A protein surface that combines an exposed β-strand with oily side chains poses two chemical problems at once. The strand's backbone offers hydrogen bonds only to a partner in the proper register, while the methionines and aromatic rings around it, interspersed with charged groups, present an uneven shape to cover. Such was the site on this target, bacterial phosphoribosylglycinamide formyltransferase, an enzyme of purine biosynthesis.

The target sequence was: MKKIVVLISGSGTNLEAIAKACNNEIIPGSIELVISNKPNVKGLDRAKKYHLMTQIINHQEFESREDFDQALIDEVLAIDPDLVVLAGFMRMLTPTFTNPLAGKLINIHPSLLPEYPGLNTHKQAIENGDLMHGISVHYVDDGLDSGPVIAQGALKIDHSQSETKLINRIHKIEHAIFPKVIADILKGHIYLKNNIVTYNQESHFNSNYMEFFNV

The starting design, a minibinder of 67 residues, was: RNNKDIVIKVNFDDYETYAELEKDFLRQMEIARKEGDSGEYELYEMALHFLMINIARDIAAGKKDKL

Modelled complex:
């Protein structure tokens, strides 16, 4: 059984989607630990609902980003995971954390990268009048929402609808794509080689890959 | 077609040129239009829009290998 560690900062909707996919054996792995950098977030409640082990490592209790990242990596490496998943984790990570996890660390970002790295992507896409919005799953390096993209999904923005409705539609795309990527990685169908994402014939995904959703 | 959740999957490396992609997307849109598949039409329309963005980006960057 492959071991997964999930990092969250908030709601944990992707954590829940991953947990469901593990329980349904879509993902050939188990979530061994959920780490939150904030107490009292809905994602911790979701983790408890799925009987997952949780830990809070509050970044505000540390003098520096490096000290926080060192505490994080110590806990992660104690699990010896096959994959570490950032699922709504809202802090940039330093090489102290990312280097030991090269090729084992992925993130899901709510934009069509390279568009809108960073925060408030839904609001920016709406305010800029964009036709499309979406998500990107990528390996993590030491930059802001950078690193090789694995998969993307897009939808058409309905500018007559609220930001909340757009966010809910984006969640559907995330929950369709993120578990499949995780499963393909754990099955060995996707891996990182020389900073290039490599796909075998059994992968659901390919290079320069896009899914267009009508949700 | 009804408001059924559907998806299309595009690998932009499966084509030698953007012209081949554009031709394919326009053909799929025409098929969808004739069959009344408004959802599928919209998906290929989005793919075509994304393709046009990639073309503009490549022109601005001086890349010509897929033009």
């Amino acid at each position: 059984m492959k071991k997964i560690v999930v990092l969250i900062s908030g709601s944990g909707t992707n954590l829940e989607a991953i947990a469901k996919a593990c329980n349904n054996e879509i993902i050939p792995g188990s979530i061994e630990l959920v780490i939150s950098n904030k107490p009292n977030v809905k994602g911790l409640d979701r983790a408890k609902k799925y009987h997952l082990m949780t830990q809070i490592i509050n970044h505000q209790e540390f003098e520096s980003r490096e000290d926080f990242d060192q505490a994080l990596i110590d806990e992660v490496l104690a699990i010896d995971p096959d994959l570490v998943v950032l699922a709504g984790f809202m802090r940039m990570l330093t090489p102290t954390f990312t280097n030991p996890l090269a090729g084992k660390l992925i993130n899901i970002h709510p934009s069509l990268l390279p568009e809108y790295p960073g925060l408030n992507t839904h609001k920016q896409a709406i305010e800029n009048g964009d036709l499309m919005h979406g998500i990107s799953v990528h390996y993590v390096d030491d930059g802001l929402d950078s690193g090789p993209v694995i998969a993307q999904g897009a939808l058409k923005i309905d500018h007559s609808q609220s930001e909340t409705k757009l966010i809910n539609r984006i969640h559907k795309i995330e929950h369709a794509i993120f578990p499949k990527v995780i499963a393909d990685i754990l099955k060995g169908h996707i891996y990182l080689k020389n900073n290039i994402v490599t796909y075998n014939q059994e992968s659901h995904f390919n290079s320069n890959y896009m899914e267009f959703f009508n949700v | 077609r009804n408001n059924k959740d559907i998806v299309i999957k595009v690998n932009f490396d499966d084509y030698e040129t953007y012209a081949e992609l554009e031709k394919d997307f326009l053909r799929q849109m025409e098929i969808a239009r004739k069959e009344g598949d408004s959802g599928e039409y919209e998906l290929y329309e989005m793919a075509l829009h994304f393709l046009m963005i990639n073309i503009a980006r490549d022109i601005a960057a001086g890349k010509k290998d897929k033009l």

All structures and changes in binding described here were predicted by computation, and none was observed in an experiment.

In the starting model, the binder's first strand ran alongside the target's, with binder residues Ile6, Ile8, Val10 and Phe12 making backbone hydrogen bonds to the target's Asn214, Phe212, Met210 and Asn208, respectively. The binder's second helix lay over the target's Phe212 and Met132. Each trial made one or more swaps in the best binder so far, called the template, and was judged against it.

Trial 1 put isoleucine in place of Val10, in the binder's strand, and was predicted to be harmless. Both residues made the backbone hydrogen bond to the target's Met210 and rested against its Phe212. Isoleucine shares valine's branch at the β-carbon, a shape well suited to strands, but its extra carbon brought no evident gain. The template stayed as it was.

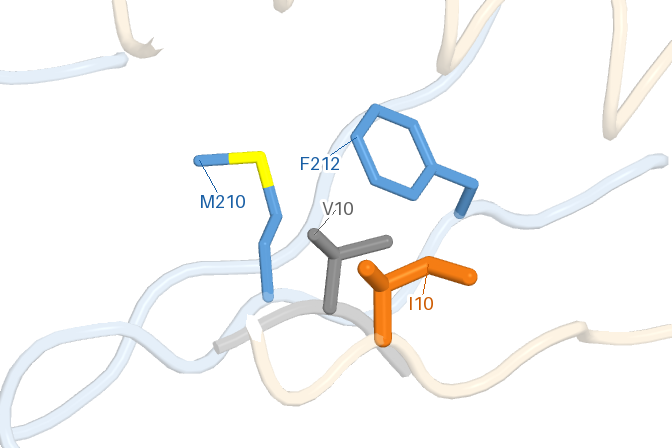
Isoleucine (orange) in place of the binder's Val10 (gray), with the target's Met210 and Phe212 in blue. These views use one predicted model apiece and draw its polar contacts as dashes; the description keeps to bonds found in a majority of the models.

In trial 2, asparagine in place of Phe50, on the second helix, was expected to hurt. The phenylalanine had lain against the target's Met132, Met210 and Phe212, whereas the variant could not be placed on the target with confidence. A short polar side chain may have been unable to reach that patch, and asparagine is also a poor helix former. The swap was dropped.

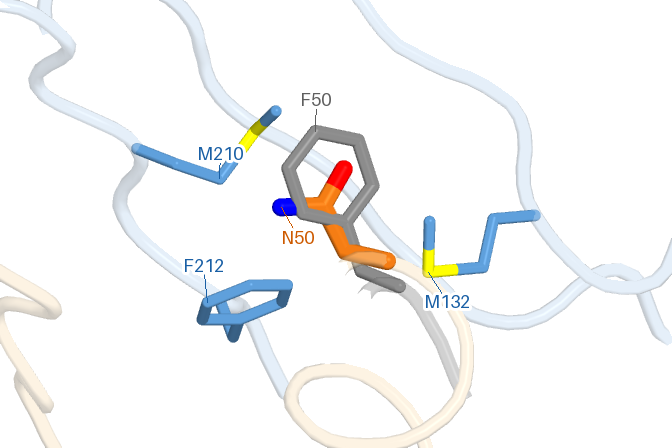
Asparagine in place of Phe50, shown with the target's Met132, Met210 and Phe212.

Trial 3 put glutamine in place of Phe50, a swap predicted to be very helpful. Glutamine touched the same three target residues as the ring had, and farther along the helix the binder's Arg57 gained a contact with the target's Pro114. Glutamine is one methylene longer than asparagine and more comfortable in a helix, yet slimmer and more flexible than phenylalanine. It plausibly reached the patch while letting the helix settle more favorably. This design became the template.

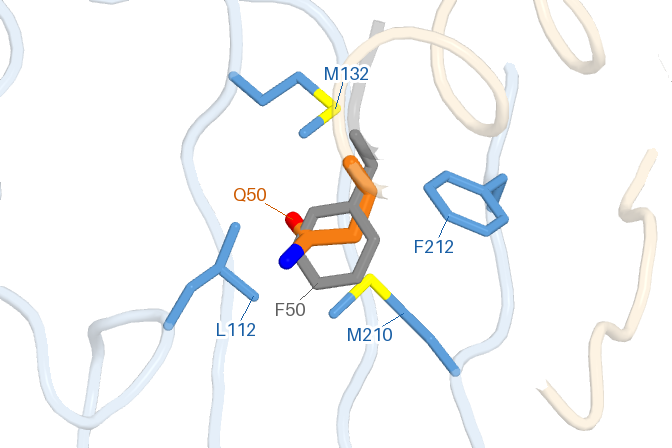
Glutamine in place of Phe50, with the target's Leu112, Met132, Met210 and Phe212.

Glutamine in place of Val7, in trial 4, was expected neither to help nor to hurt. Either side chain at this strand position lay against the target's Glu211 and Phe213. The binder's Asp13 picked up a contact with the target's Ser207, to no apparent advantage, and valine was retained.

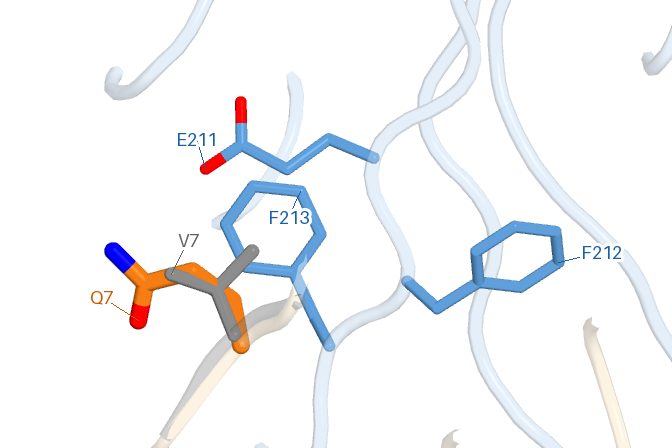
Glutamine in place of Val7, beside the target's Glu211, Phe212 and Phe213.

Trial 5 tried leucine in place of Val10 and was predicted to be very harmful. Valine had bonded through its backbone to the target's Met210 and touched its Phe212, but with leucine no reliable arrangement of the complex emerged. Since the equally large isoleucine had been tolerated, shape was a likelier cause than size. Leucine branches one carbon farther out, which may have suited both the strand and the available space less well. Valine stayed.

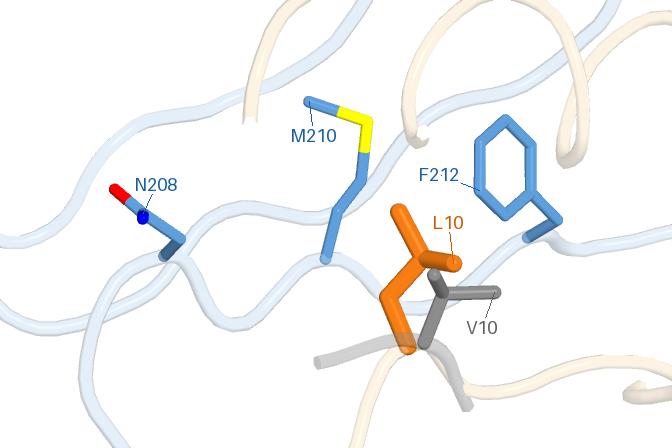
Leucine in place of Val10, shown with the target's Asn208, Met210 and Phe212.

For trial 6, asparagine in place of Glu42 on the second helix, the prediction was a harmless change. Glutamate's salt bridge to the target's Lys156 gave way to a hydrogen bond, and the binder's Glu45 took over the charge pairing, perhaps compensating. The binder's Arg57 also lost a salt bridge to the target's Glu115, without evident net cost. The swap was not kept.

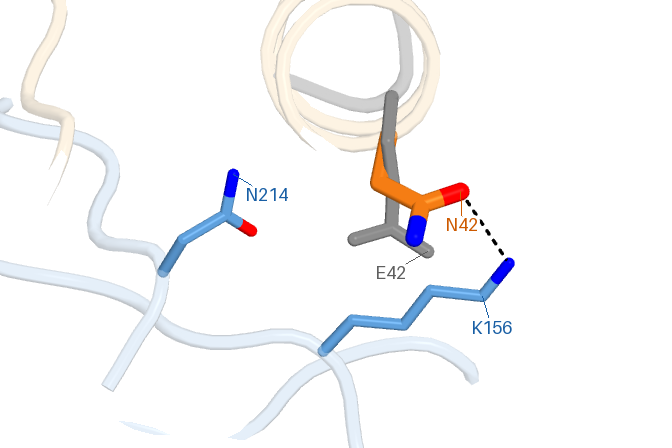
Asparagine in place of Glu42, with the target's Lys156 and Asn214.

In trial 7, arginine in place of Ile6, at the start of the binder's strand, was expected to help. The backbone hydrogen bond to the target's Asn214 was present before and after, while the salt bridge to the target's Lys156 passed from the binder's Glu42 to Glu45. These contacts did not explain the gain, although arginine would generally tolerate exposure to water better than isoleucine. Arg6 was carried forward.

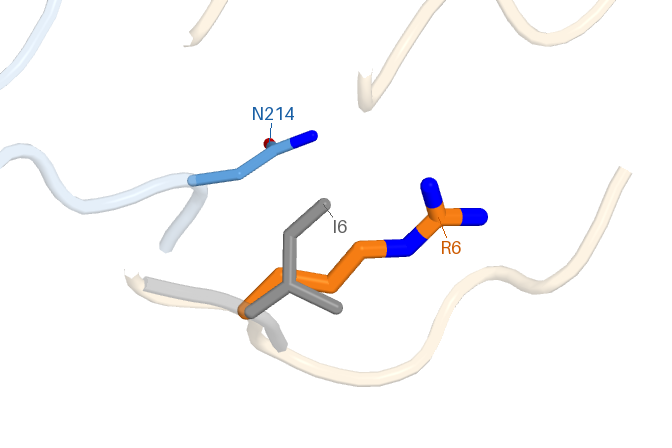
Arginine in place of Ile6, next to the target's Asn214.

Trial 8 combined serine in place of Val7 with isoleucine in place of Gly39, and the pair was predicted to be helpful. Serine preserved the strand's contacts with the target's Glu211 and Phe213 and added a hydrogen bond to that glutamate, a natural partner for a hydroxyl. On the second helix, isoleucine leaned on the target's Asn214, which glycine had only grazed. Elsewhere, the binder's Asp13 met the target's Ser207, and its Glu42 took the salt bridge back from Glu45. Either swap or both could have supplied the benefit, and both entered the template.

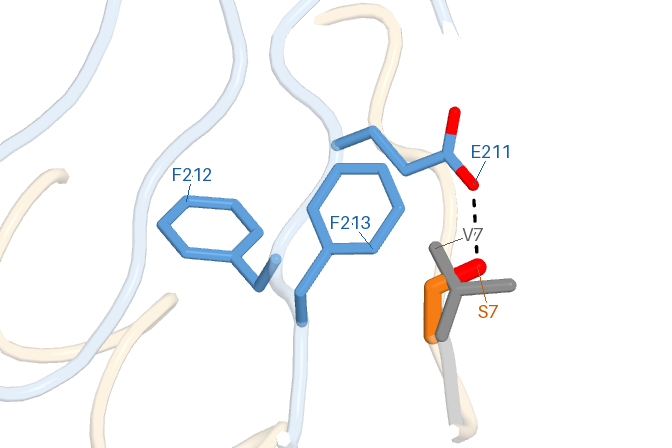
Serine in place of Val7, with the target's Glu211, Phe212 and Phe213.

Glycine in place of Leu43, in trial 9, was predicted to be harmful. From the second helix, leucine had spanned the target's Phe212, Phe213 and Asn214. Glycine scarcely reached Phe212, and the binder's Ile8 lost its side-chain contact with that ring too. Removing the leucine probably left a hollow where helix and strand met the target, and glycine may also have loosened the helix. The template kept Leu43.

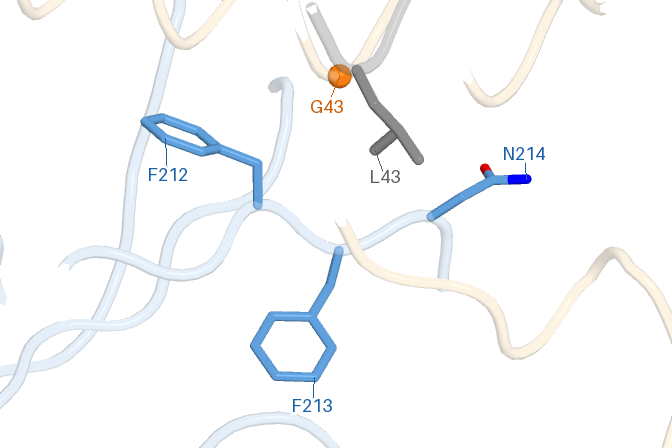
Glycine in place of Leu43, facing the target's Phe212, Phe213 and Asn214.

Trial 10 put glutamate in place of Gln50 and leucine in place of Arg57, two helix swaps that together were expected to hurt badly. Glutamate still touched the target's Met210 and Phe212 but no longer its Met132. Leucine found no lasting partner, whereas arginine had rested on the target's Pro114 and paired with its Glu115. The contact between binder Asp13 and target Ser207 also disappeared. A charge against an oily patch and the loss of arginine's contacts were both plausible costs, which this trial could not separate. Neither swap was adopted.

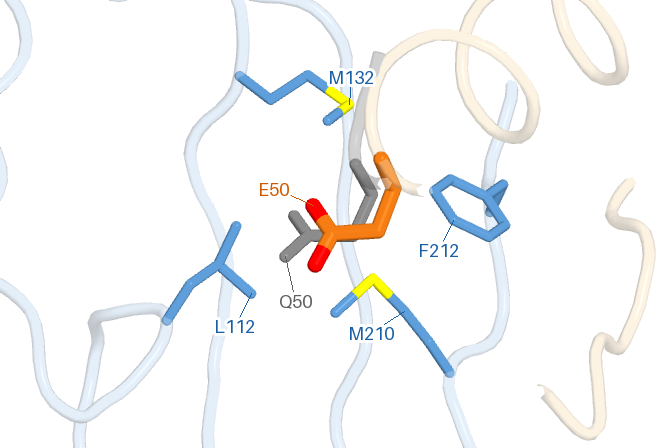
Glutamate in place of Gln50, with the target's Leu112, Met132, Met210 and Phe212.

In trial 11, isoleucine in place of Lys9 was predicted to be harmless. Both residues at this strand position lay against the target's Tyr209 and Glu211. The swap removed a positive charge from near the target's Lys180, but the lack of any gain suggested that the repulsion had been mild or its relief offset. Lysine remained.

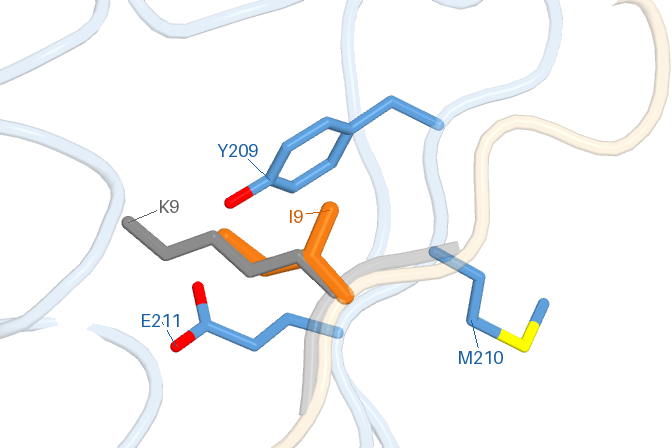
Isoleucine in place of Lys9, alongside the target's Tyr209, Met210 and Glu211.

Trial 12, with asparagine in place of Asp5 in the loop before the strand, was expected to make little difference. The neutral amide held on to the target's Val215 but gave up a salt bridge to its Lys172. Surface charge pairs compete with water and often contribute little, as may have been true here. The template was unchanged.

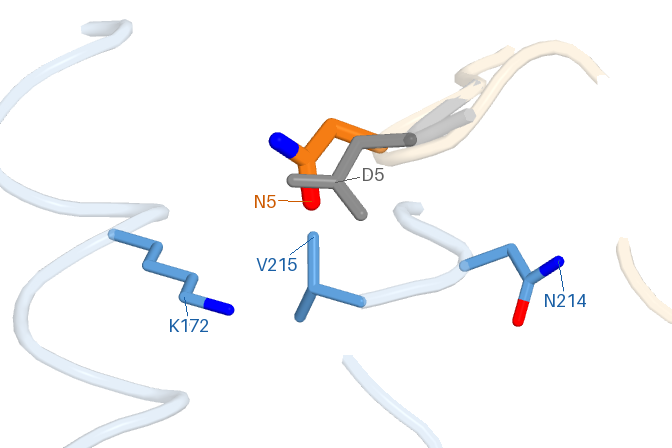
Asparagine in place of Asp5, near the target's Lys172, Asn214 and Val215.

Valine in place of Ser7 and glutamate in place of Gln50 made up trial 13, a combination predicted to be harmful. Valine still touched the target's Glu211 and Phe213 but lacked serine's hydrogen bond. Glutamate again lost the target's Met132, and the binder's Asp13 parted from the target's Ser207. Glu50 had now appeared in two unfavorable pairs, which cast suspicion on its charge without isolating it. Both swaps were discarded.

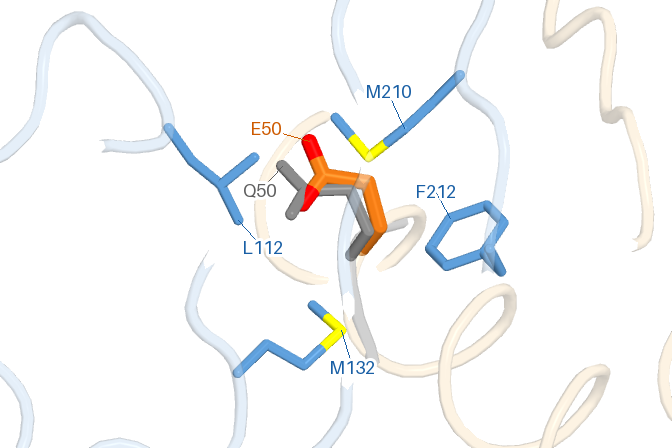
Glutamate in place of Gln50, among the target's Leu112, Met132, Met210 and Phe212.

Trial 14 put serine in place of Phe12, in the loop after the strand, and was expected to hurt. Phenylalanine had bonded through its backbone to the target's Asn208 and nestled against that residue and Phe212, while serine merely brushed Asn208. The binder's Val10 also lost both its backbone bond to the target's Met210 and its contact with Phe212. The large ring thus seemed to hold this end of the strand pairing in position, and it was retained.

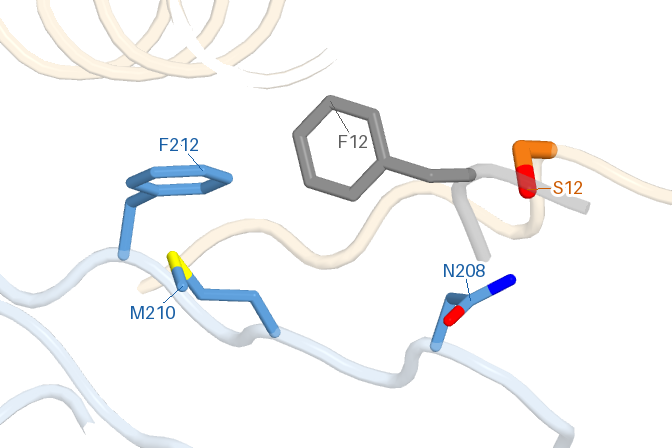
Serine in place of Phe12, with the target's Asn208, Met210 and Phe212.

Trial 15 repeated isoleucine in place of Val10 on the current template, and it was again predicted to be harmless. The backbone bond to the target's Met210 and the contact with its Phe212 both survived, supporting the inference that either of these β-branched residues fitted. Valine was kept.

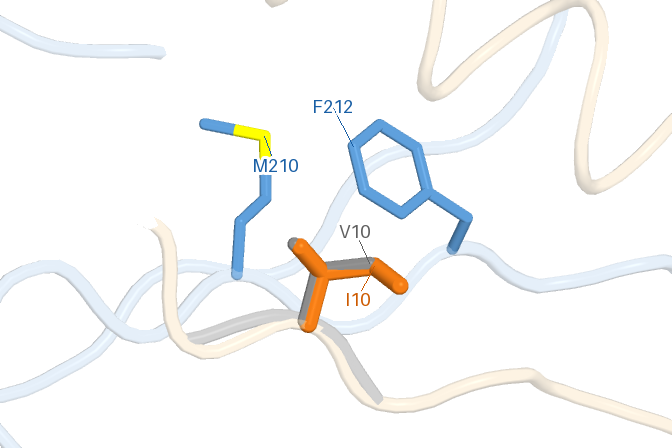
Isoleucine in place of Val10, beside the target's Met210 and Phe212.

In trial 16, methionine in place of Arg1 was expected to be neutral. Arginine had made no persistent contact with the target, whereas methionine reached the target's Phe213. Chain ends tend to be mobile, so the cost of pinning this one down may have cancelled the value of the contact. The swap was not carried forward.

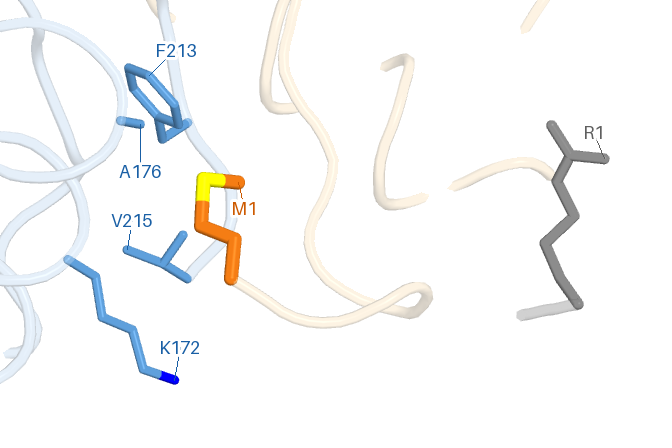
Methionine in place of Arg1, with the old binder laid onto the new pose and the target's Lys172, Ala176, Phe213 and Val215 drawn.

Trial 17 paired tyrosine in place of Phe12 with histidine in place of Asp14, and together these loop swaps were predicted to be harmless. Tyrosine preserved the backbone bond to the target's Asn208 and the contact with its Phe212, though it no longer nestled against Asn208. Aspartate had only skimmed the target's Asn206, and histidine had no stable partner. The binder's Asp13 also lost its contact with the target's Ser207. Keeping an aromatic ring at position 12 appeared to be enough, but with nothing gained, the template stood.

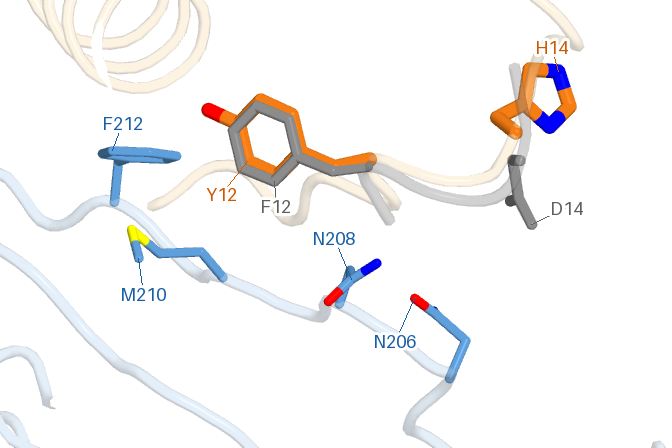
Tyrosine in place of Phe12 and histidine in place of Asp14, with the target's Asn206, Asn208, Met210 and Phe212.

The best design overall came from trial 8. It differed from the start by Arg6, Ser7, Ile39 and Gln50, and was predicted to bind far better.

Its sequence was: RNNKDRSIKVNFDDYETYAELEKDFLRQMEIARKEGDSIEYELYEMALHQLMINIARDIAAGKKDKL

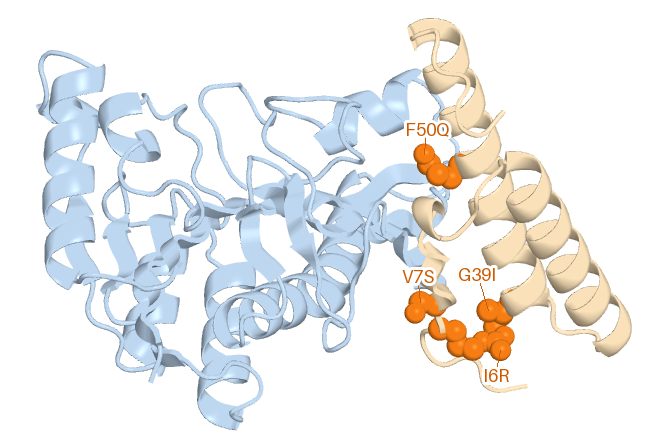
The whole final complex, with the target in pale blue, the binder in pale orange and the side chains that differ from the start as orange spheres.

Against this target, the predictions favored a binder that paired its backbone at positions 6, 8, 10 and 12 with the target's Asn208 to Asn214 stretch, and that enclosed the target's Phe212 from both strand and helix. On the binder, that meant valine or isoleucine at 10, an aromatic ring at 12 and a substantial nonpolar side chain such as leucine at 43, with Ile8, Met46 and Ala47 as untested neighbors. Position 50 did best with glutamine, which is neutral, flexible and long enough to reach both target methionines. Arginine was preferred to isoleucine at 6, and serine at 7 with isoleucine at 39 was favored as a pair. Single charges at 1, 5, 9 and 42 mattered little. The predictions argued against leucine at 10, serine at 12, glycine at 43 and asparagine at 50, and, less certainly, against glutamate at 50 or the loss of Arg57.